# Reading an antibody interface with a CHAD domain protein

The target is a CHAD domain-containing protein from Ignavibacteria, or possibly one domain of it: MANKKFKIPGLNVNSKYKSAAPFVLREKVRQIYKEIDKFFIDDSTENLHSLRIAFRRFRYVMEVFKECIEPSLFKEIYNQTKKLQDLIGEGRDLDVMEIKIGLLENKLKKKIPDYIYQNISEEKIKIRRFIKTELINFIIDKNINRTFLNK

The starting binder is an antibody Fv, with heavy and light variable domains: VH: QVQLVQSGAEVKKPGASVKVSCKASGYTFTDHYINWVRQATGQGLEWMGWMQPEDGKTGYAQKFQGRVTMTRNTSISTAYMELSSLRSEDTAVYYCARQFTLLEYVLGEVEDVWGQGTTVTVSS VL: QSVLTQPPSVSAAPGQKVTISCSGSSSNIGLFFVYWYQQLPGTAPKLLIYSNSNRLSGIPDRFSGSKSGTSATLGITGLQTGDEADYYCGTLDYSTKRRWVFGGGTKLTVL

Here is the predicted structure of the unmutated complex.
Amino acid sequence: MANKKFKIPGLNVNSKYKSAAPFVLREKVRQIYKEIDKFFIDDSTENLHSLRIAFRRFRYVMEVFKECIEPSLFKEIYNQTKKLQDLIGEGRDLDVMEIKIGLLENKLKKKIPDYIYQNISEEKIKIRRFIKTELINFIIDKNINRTFLNK
Amino acid sequence: QVQLVQSGAEVKKPGASVKVSCKASGYTFTDHYINWVRQATGQGLEWMGWMQPEDGKTGYAQKFQGRVTMTRNTSISTAYMELSSLRSEDTAVYYCARQFTLLEYVLGEVEDVWGQGTTVTVSS
Amino acid sequence: QSVLTQPPSVSAAPGQKVTISCSGSSSNIGLFFVYWYQQLPGTAPKLLIYSNSNRLSGIPDRFSGSKSGTSATLGITGLQTGDEADYYCGTLDYSTKRRWVFGGGTKLTVL
């Protein structure tokens, strides 16, 4: 069992895994920055969703290539990006709630009281501001840049 | 060389429309937002709007909402700004400007790119 | 009537220092990066300072930017006659649905 772990074809797979990691990870980081740009210009529901997807895809790729990343850097960056993804998800939950209320209003042909819409609007602005603040802190930290975009 | 080259000067009558072109070269056109900014003689800079070449989305200043249309043709890397129902106060130099990306910022590779300007004169 | 308020003009002699203020609000300068542009007579604007205090490549270190609260400042030391230009601050403004805004501009005269 333990004495036959490798065959000649299997050795090349591990080499390709290690050599692919920096290129795949770099591309996902570039996509995060692209989506942050879009979100700073236009914090629409669509762009908030795309931003969340970019963080989720990056974290997945980190998991795939975990063995190619220094363990303490992995832990730091993975947790940092998880925190951002979760915060972005809170903003997405508010957007979904607003849509569902609108659909219910249309289905029942009854107006929802204005103060409910005002409260939702205020919370959407507040969470988007907080998301932007945390994204700025992430950008200034440069931790992801130093790890994955270095030459 | 990263460049934005704009179409030539235009003379228009009140009520007409004008369409200014802005041809990009030296970079991936769809990677950067294009801003349109105008300046009347002796006046300050006035932001008109942004356009994202990748998907064609736009955001217009309130003052121009309903009169301005910003478009692009990605196959020839060209942005367009059309202003309708022209008035004499629309007489200005019109600029396109490429917005630098956050990736350029974090890599220390920020570039400032403006078109040369297009003079539009509206007179009867 | 600009959302961002700049003095209309400033002046100083060659070799002197000037500062140009840009006053905004919590919906613009208080939230977003501030940019500074120089416009020499008859030319397109050019970016001097981005992200509050970062000089664009090729801009001399006698140009500096800073931000405090809802105000930003462009500082120019060692004034030269070639610095005579109009200077604009710019940023995003949340109260106008995240549209860009310029200050009214400041004409710098070097005497």

Numbering runs sequentially along each chain rather than following an antibody scheme, and binder residues are marked heavy or light. None of these antibodies has been made or tested; all structures and outcomes are computed predictions.

The site is mostly helical. It offers nonpolar surface at target Tyr33, Ile36, Phe40, Ile41, Ile139 and Leu149, alongside charged residues such as Arg30, Lys34, Asp37, Glu46, Arg129 and Lys132. In the starting design, the heavy CDR-H3 loop lies across target Tyr33 and its neighbours, CDR-H1 and CDR-H2 meet target Ile41, and the light chain approaches target Arg129. Each step is made from, and compared with, the best design so far.

## 1. Heavy glutamine 52 to leucine

This CDR-H2 replacement improves predicted binding and is carried forward. Neither side chain holds a steady contact with the target, so direct contacts do not explain the gain. New packing appears elsewhere: heavy Val106 on target Asn145, light Phe32 on target Lys132 and light Leu92 on target Phe40. The effect may therefore be indirect.

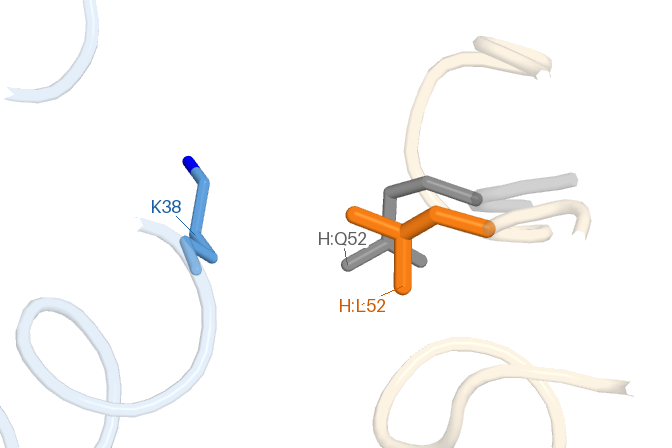
Heavy glutamine 52 to leucine near target Lys38, with the old side chain gray, the new one orange and the target blue. Here and below, any dashes link polar atoms that lie close in one sampled model; the text goes by what most predictions agree on, which may be fewer bonds.

## 2. Heavy leucine 103 to lysine

Predicted binding is greatly reduced by lysine at this CDR-H3 position, so leucine stays. Heavy Leu103 rests against target Arg30, Tyr33 and Leu149, whereas the lysine variant cannot be placed reliably on the target. A positive charge plausibly suits neither the nonpolar surface nor the nearby arginine.

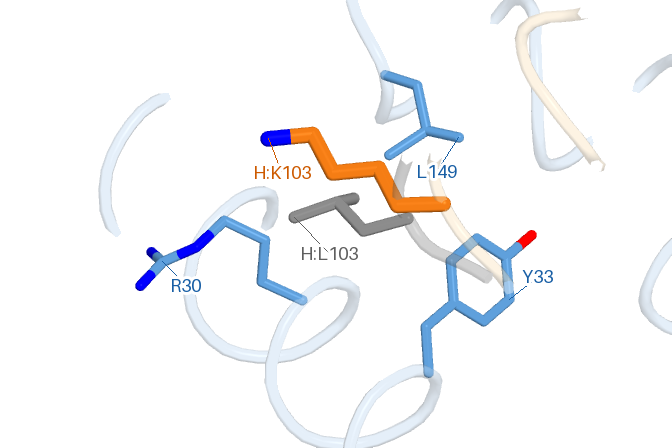
Heavy leucine 103 to lysine, with target Arg30, Tyr33 and Leu149.

## 3. Heavy leucine 102 to aspartate

One position earlier in CDR-H3, aspartate leaves predicted binding essentially unchanged and is not adopted. Heavy Leu102 packs against target Tyr33, Ile36 and Ile139, and its backbone hydrogen-bonds to target Asp37. Aspartate keeps that bond and the Ile139 contact, though it brings a like charge against Asp37. The backbone bond, perhaps helped by a new salt bridge from heavy Glu54 to target Lys38, may account for the tolerance.

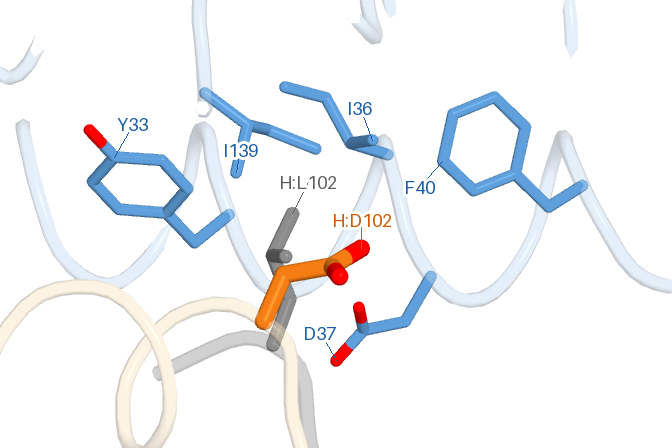
Heavy leucine 102 to aspartate among target Tyr33, Ile36, Asp37, Phe40 and Ile139.

## 4. Heavy leucine 107 to arginine

With arginine at this CDR-H3 position, predicted binding is reduced, and leucine is retained. Packing against target Leu149 gives way to a hydrogen bond to that residue's backbone. The new positive charge also lies close to target Arg30, and the repulsion probably outweighs the added bond.

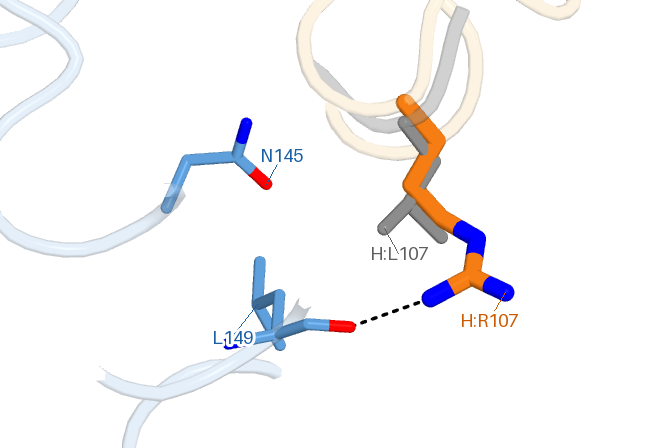
Heavy leucine 107 to arginine beside target Asn145 and Leu149.

## 5. Heavy tyrosine 33 to leucine

This CDR-H1 replacement reduces predicted binding and is set aside. Both side chains lean on target Ile41, but leucine may be a poor substitute for a broad, flat ring. Light Phe32 and Leu92 also lose their packing on target Lys132 and Phe40, and new heavy-chain salt bridges evidently fail to compensate.

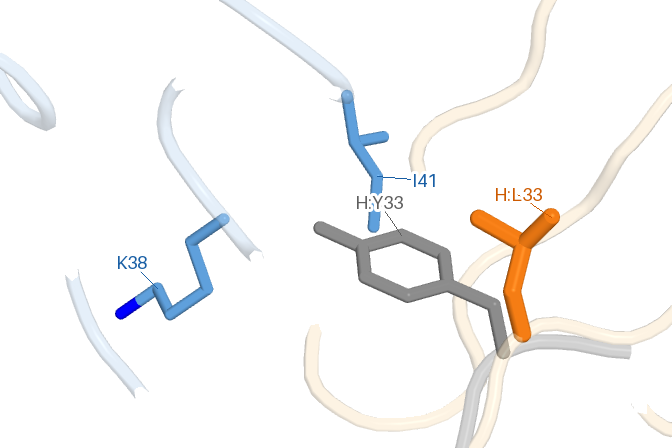
Heavy tyrosine 33 to leucine, with target Lys38 and Ile41.

## 6. Heavy tyrosine 33 to lysine

Lysine at the same position greatly reduces predicted binding, so tyrosine remains. The lysine only grazes target Ile41, the binder shifts, and packing is lost at heavy Tyr105 and light Phe32 and Leu92. Read with step 5, this suggests that the aromatic ring helps seat the whole antibody.

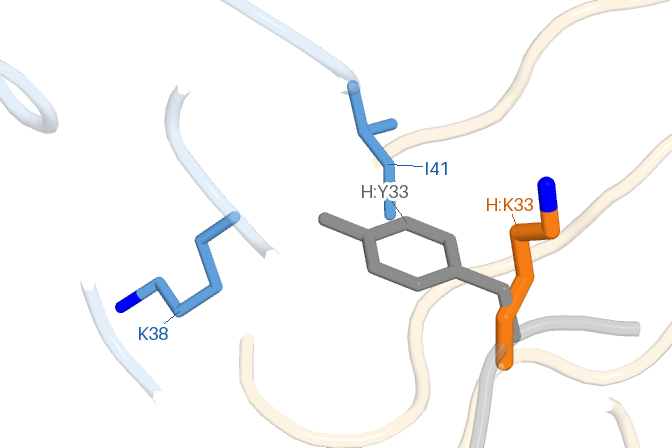
Heavy tyrosine 33 to lysine, with target Lys38 and Ile41.

## 7. Heavy tryptophan 50 to valine and heavy valine 106 to methionine

Together these replacements leave predicted binding about unchanged, and neither is kept. In CDR-H2, the small heavy Val50 scarcely reaches target Ile41, where tryptophan packs. In CDR-H3, heavy Met106 keeps valine's packing on target Tyr33 and Asn145 and adds target Lys142, but loses the backbone hydrogen bond to Asn145. Both changes could be neutral, or they could cancel.

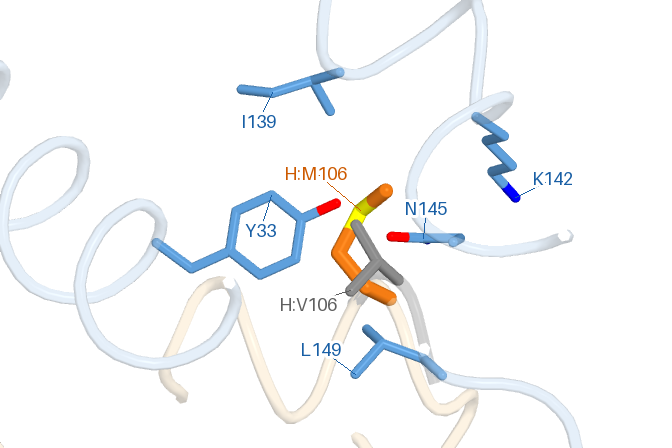
Heavy valine 106 to methionine amid target Tyr33, Ile139, Lys142, Asn145 and Leu149.

## 8. Heavy glutamine 99 to glycine

Predicted binding is reduced with glycine near the base of CDR-H3, and glutamine stays. Heavy Gln99 merely brushes target Ile41, and glycine makes no lasting contact. Light Tyr94 also loses its hydrogen bond to the backbone of target Ile125. These contacts explain little; glycine's flexibility may loosen the loop.

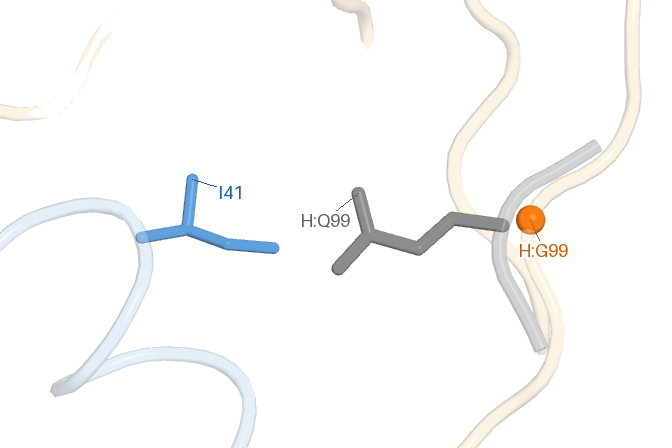
Heavy glutamine 99 to glycine near target Ile41.

## 9. Heavy tyrosine 105 to tryptophan and light serine 26 to arginine

This pair reduces predicted binding and is dropped. In CDR-H3, tryptophan lies against target Ile139 as tyrosine does. In CDR-L1, light Ser26 hydrogen-bonds to target Arg129, whereas arginine finds no steady partner, and other light-chain contacts disappear too. The lost hydrogen bonding is a plausible cause, but neither replacement is tried alone.

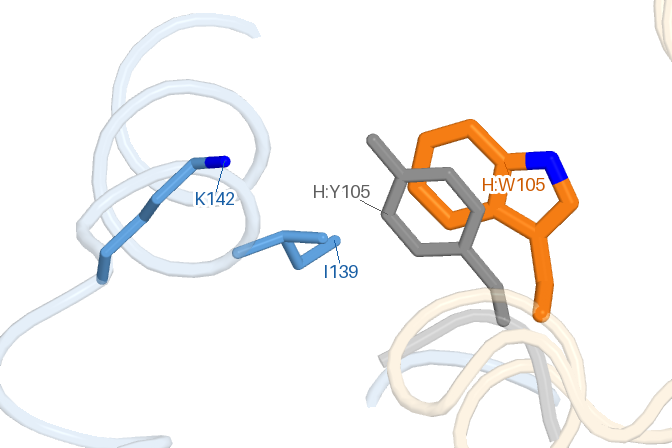
Heavy tyrosine 105 to tryptophan beside target Ile139 and Lys142.

## 10. Heavy leucine 102 to lysine

Lysine here leaves predicted binding effectively unchanged, so the best design so far keeps leucine. The lysine gives up packing on target Tyr33 and Ile36, holds on to target Ile139, and adds a salt bridge to target Asp37 alongside the backbone hydrogen bond. Since opposite charges fare alike at this CDR-H3 position, the contacts they share probably matter more than charge.

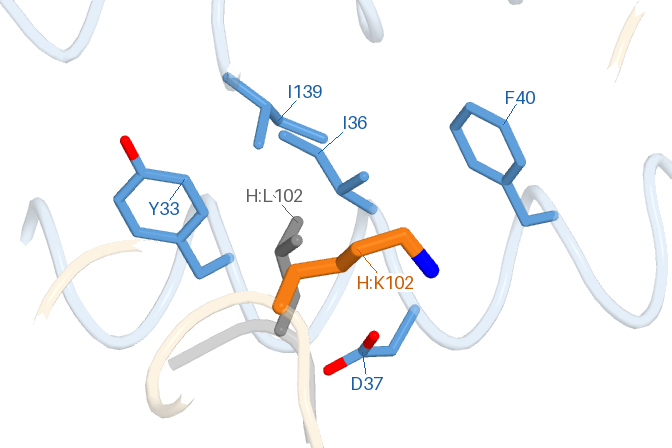
Heavy leucine 102 to lysine among target Tyr33, Ile36, Asp37, Phe40 and Ile139.

## 11. Heavy leucine 107 to threonine

Predicted binding stays about the same with threonine, which is not carried forward. Leucine's packing on target Leu149 becomes glancing contact with target Asn145, Leu149 and Lys151. That packing thus seems dispensable, which points to arginine's charge or bulk as the problem in step 4.

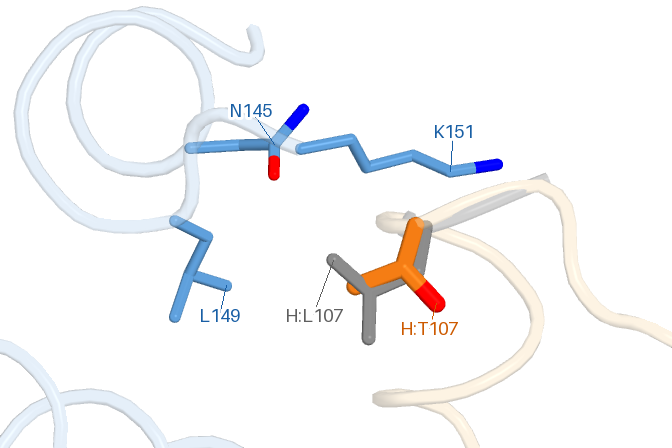
Heavy leucine 107 to threonine, with target Asn145, Leu149 and Lys151.

## 12. Heavy valine 106 to histidine

Histidine at this CDR-H3 position reduces predicted binding, and valine is retained. The ring packs against target Tyr33 and Ile139, hydrogen-bonding to the former and to the backbone of the latter, but valine's contacts with target Asn145 vanish. Methionine keeps the Asn145 packing in step 7, so that loss, or the cost of burying a polar ring, may be responsible.

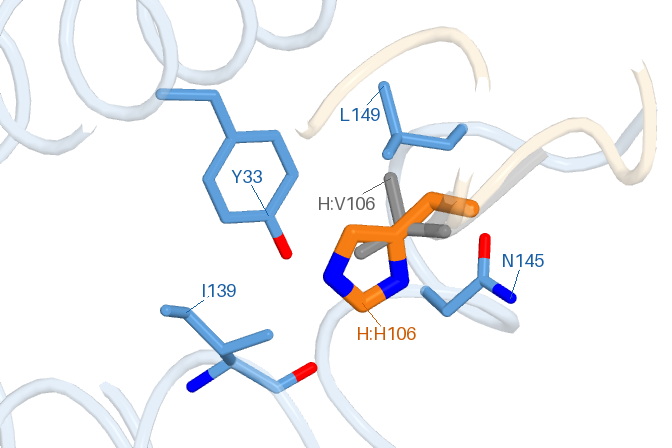
Heavy valine 106 to histidine amid target Tyr33, Ile139, Asn145 and Leu149.

## 13. Heavy lysine 57 to phenylalanine and heavy leucine 102 to tryptophan

Predicted binding is reduced by this combination, and neither replacement is adopted. In CDR-H2, heavy Phe57 trades a salt bridge with target Glu46 for packing on target Ile41 and Asp42. Heavy Trp102 keeps leucine's contacts and also presses on target Asp37 and Phe40. The lost salt bridge or the bulky tryptophan could be at fault; this step cannot separate them.

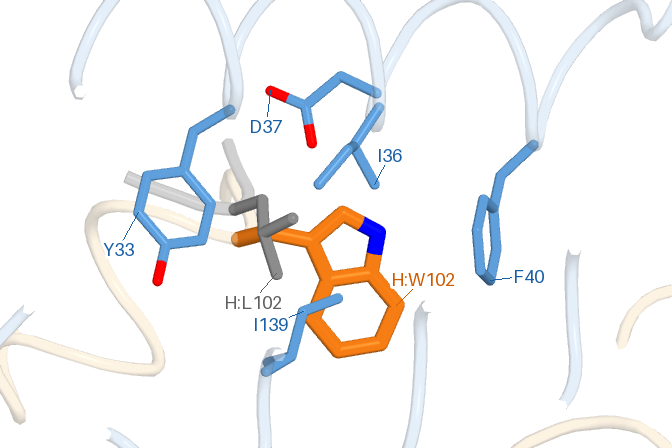
Heavy leucine 102 to tryptophan among target Tyr33, Ile36, Asp37, Phe40 and Ile139.

## 14. Heavy lysine 57 to arginine

Arginine reduces predicted binding, so lysine stays. Although the charge is conserved, the salt bridge with target Glu46 is lost. The arginine instead hydrogen-bonds to target Asn47 and sits near the positive target Lys38. Where the charge lands appears to matter as well as its sign.

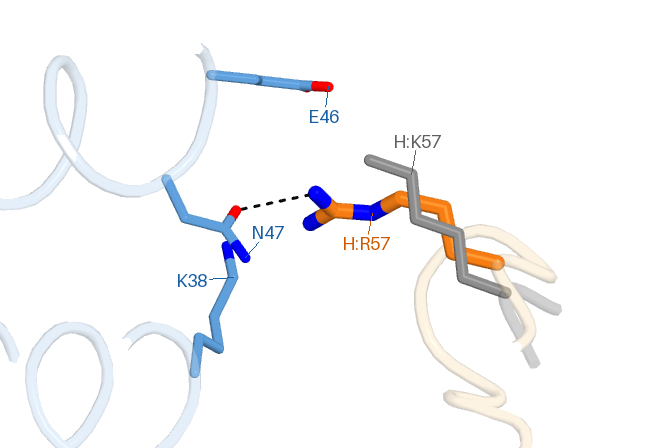
Heavy lysine 57 to arginine, with target Lys38, Glu46 and Asn47.

## 15. Light tyrosine 94 to aspartate

Predicted binding is improved by this CDR-L3 replacement, which joins the best design so far. Tyrosine lies against target Ile125, Arg128, Arg129 and Lys132, with hydrogen bonds to target Asp43 and the Ile125 backbone. Aspartate instead forms salt bridges with Arg129 and Lys132. Matching this positive patch seems to outweigh both the nearby negative charge of Asp43 and the loss of that residue's salt bridge with light Arg98.

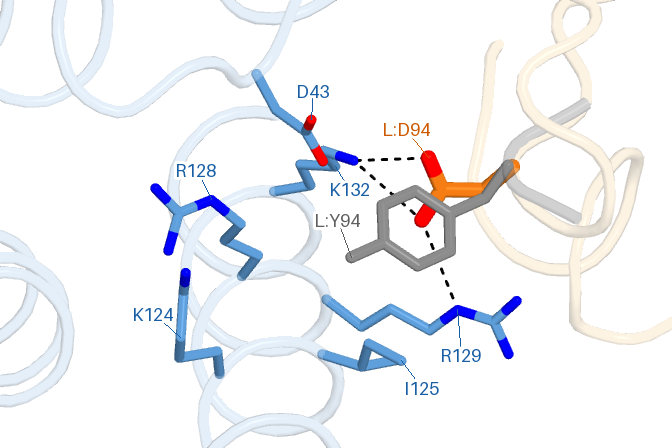
Light tyrosine 94 to aspartate, with target Asp43, Ile125, Arg128, Arg129 and Lys132.

## 16. Heavy tyrosine 105 to glutamate and light arginine 98 to threonine

This pair improves predicted binding, and both replacements are kept. Heavy Glu105 gives up tyrosine's packing on target Ile139 and has no steady partner. In CDR-L3, light Arg98 by now lacks any stable target contact, while the shorter threonine settles against target Ile41. The backbone of light Asp94 also gains a hydrogen bond to target Arg129. The new contacts may explain the gain, but neither replacement can be credited alone.

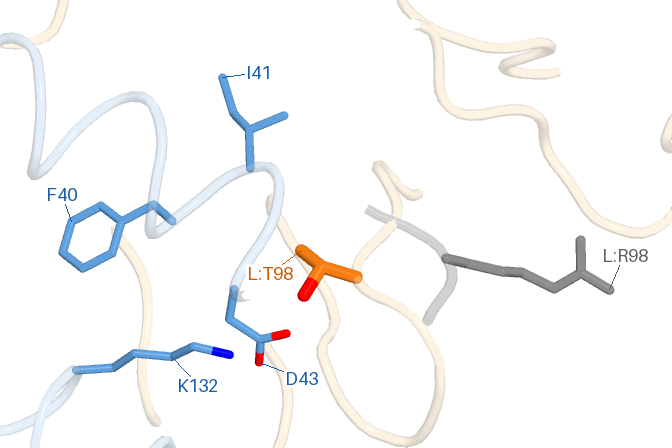
Light arginine 98 to threonine near target Phe40, Ile41, Asp43 and Lys132, with the old binder laid onto the new pose.

## The best design and what the target favors

The design from step 16 ranks highest in the series: VH: QVQLVQSGAEVKKPGASVKVSCKASGYTFTDHYINWVRQATGQGLEWMGWMLPEDGKTGYAQKFQGRVTMTRNTSISTAYMELSSLRSEDTAVYYCARQFTLLEEVLGEVEDVWGQGTTVTVSS VL: QSVLTQPPSVSAAPGQKVTISCSGSSSNIGLFFVYWYQQLPGTAPKLLIYSNSNRLSGIPDRFSGSKSGTSATLGITGLQTGDEADYYCGTLDDSTKTRWVFGGGTKLTVL

It differs from the start at heavy Leu52 and Glu105 and light Asp94 and Thr98. Its predicted binding is greatly improved over the start, and its interface is modelled with confidence.

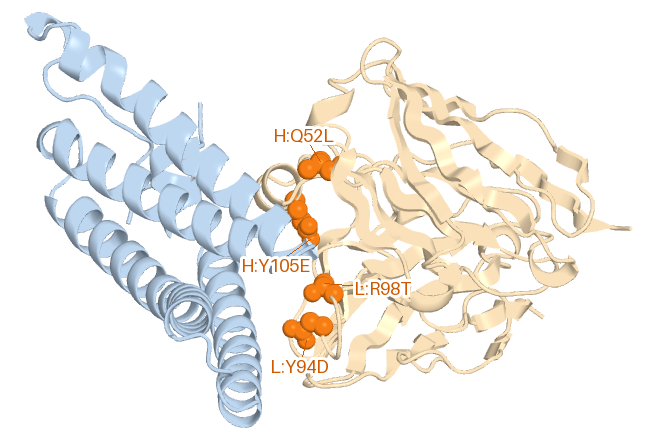
The final complex, with the target pale blue, the binder pale orange and the side chains that differ from the start as orange spheres.

The predictions favor a nonpolar core, with leucine at heavy 103 against target Tyr33 and Leu149, and an aromatic ring at heavy 33 against target Ile41. Heavy 106 appears to prefer a nonpolar side chain. Light Phe32, Phe33 and Leu92 extend the packing across target Phe40, Ile136, Ile139 and Ile140, though none of them is varied here.

Around that core, the predictions favor well-placed charges: lysine at heavy 57 for target Glu46, and aspartate at light 94 for target Arg129 and Lys132. They also favor leucine at heavy 52, and heavy Glu105 together with light Thr98. Heavy 102 tolerates either charge with its backbone bond to target Asp37 intact, and heavy 107 accepts threonine.

The replacements to avoid, by these predictions, are above all lysine at heavy 33 or 103, followed by leucine at heavy 33, arginine at heavy 57 or 107, histidine at heavy 106 and glycine at heavy 99.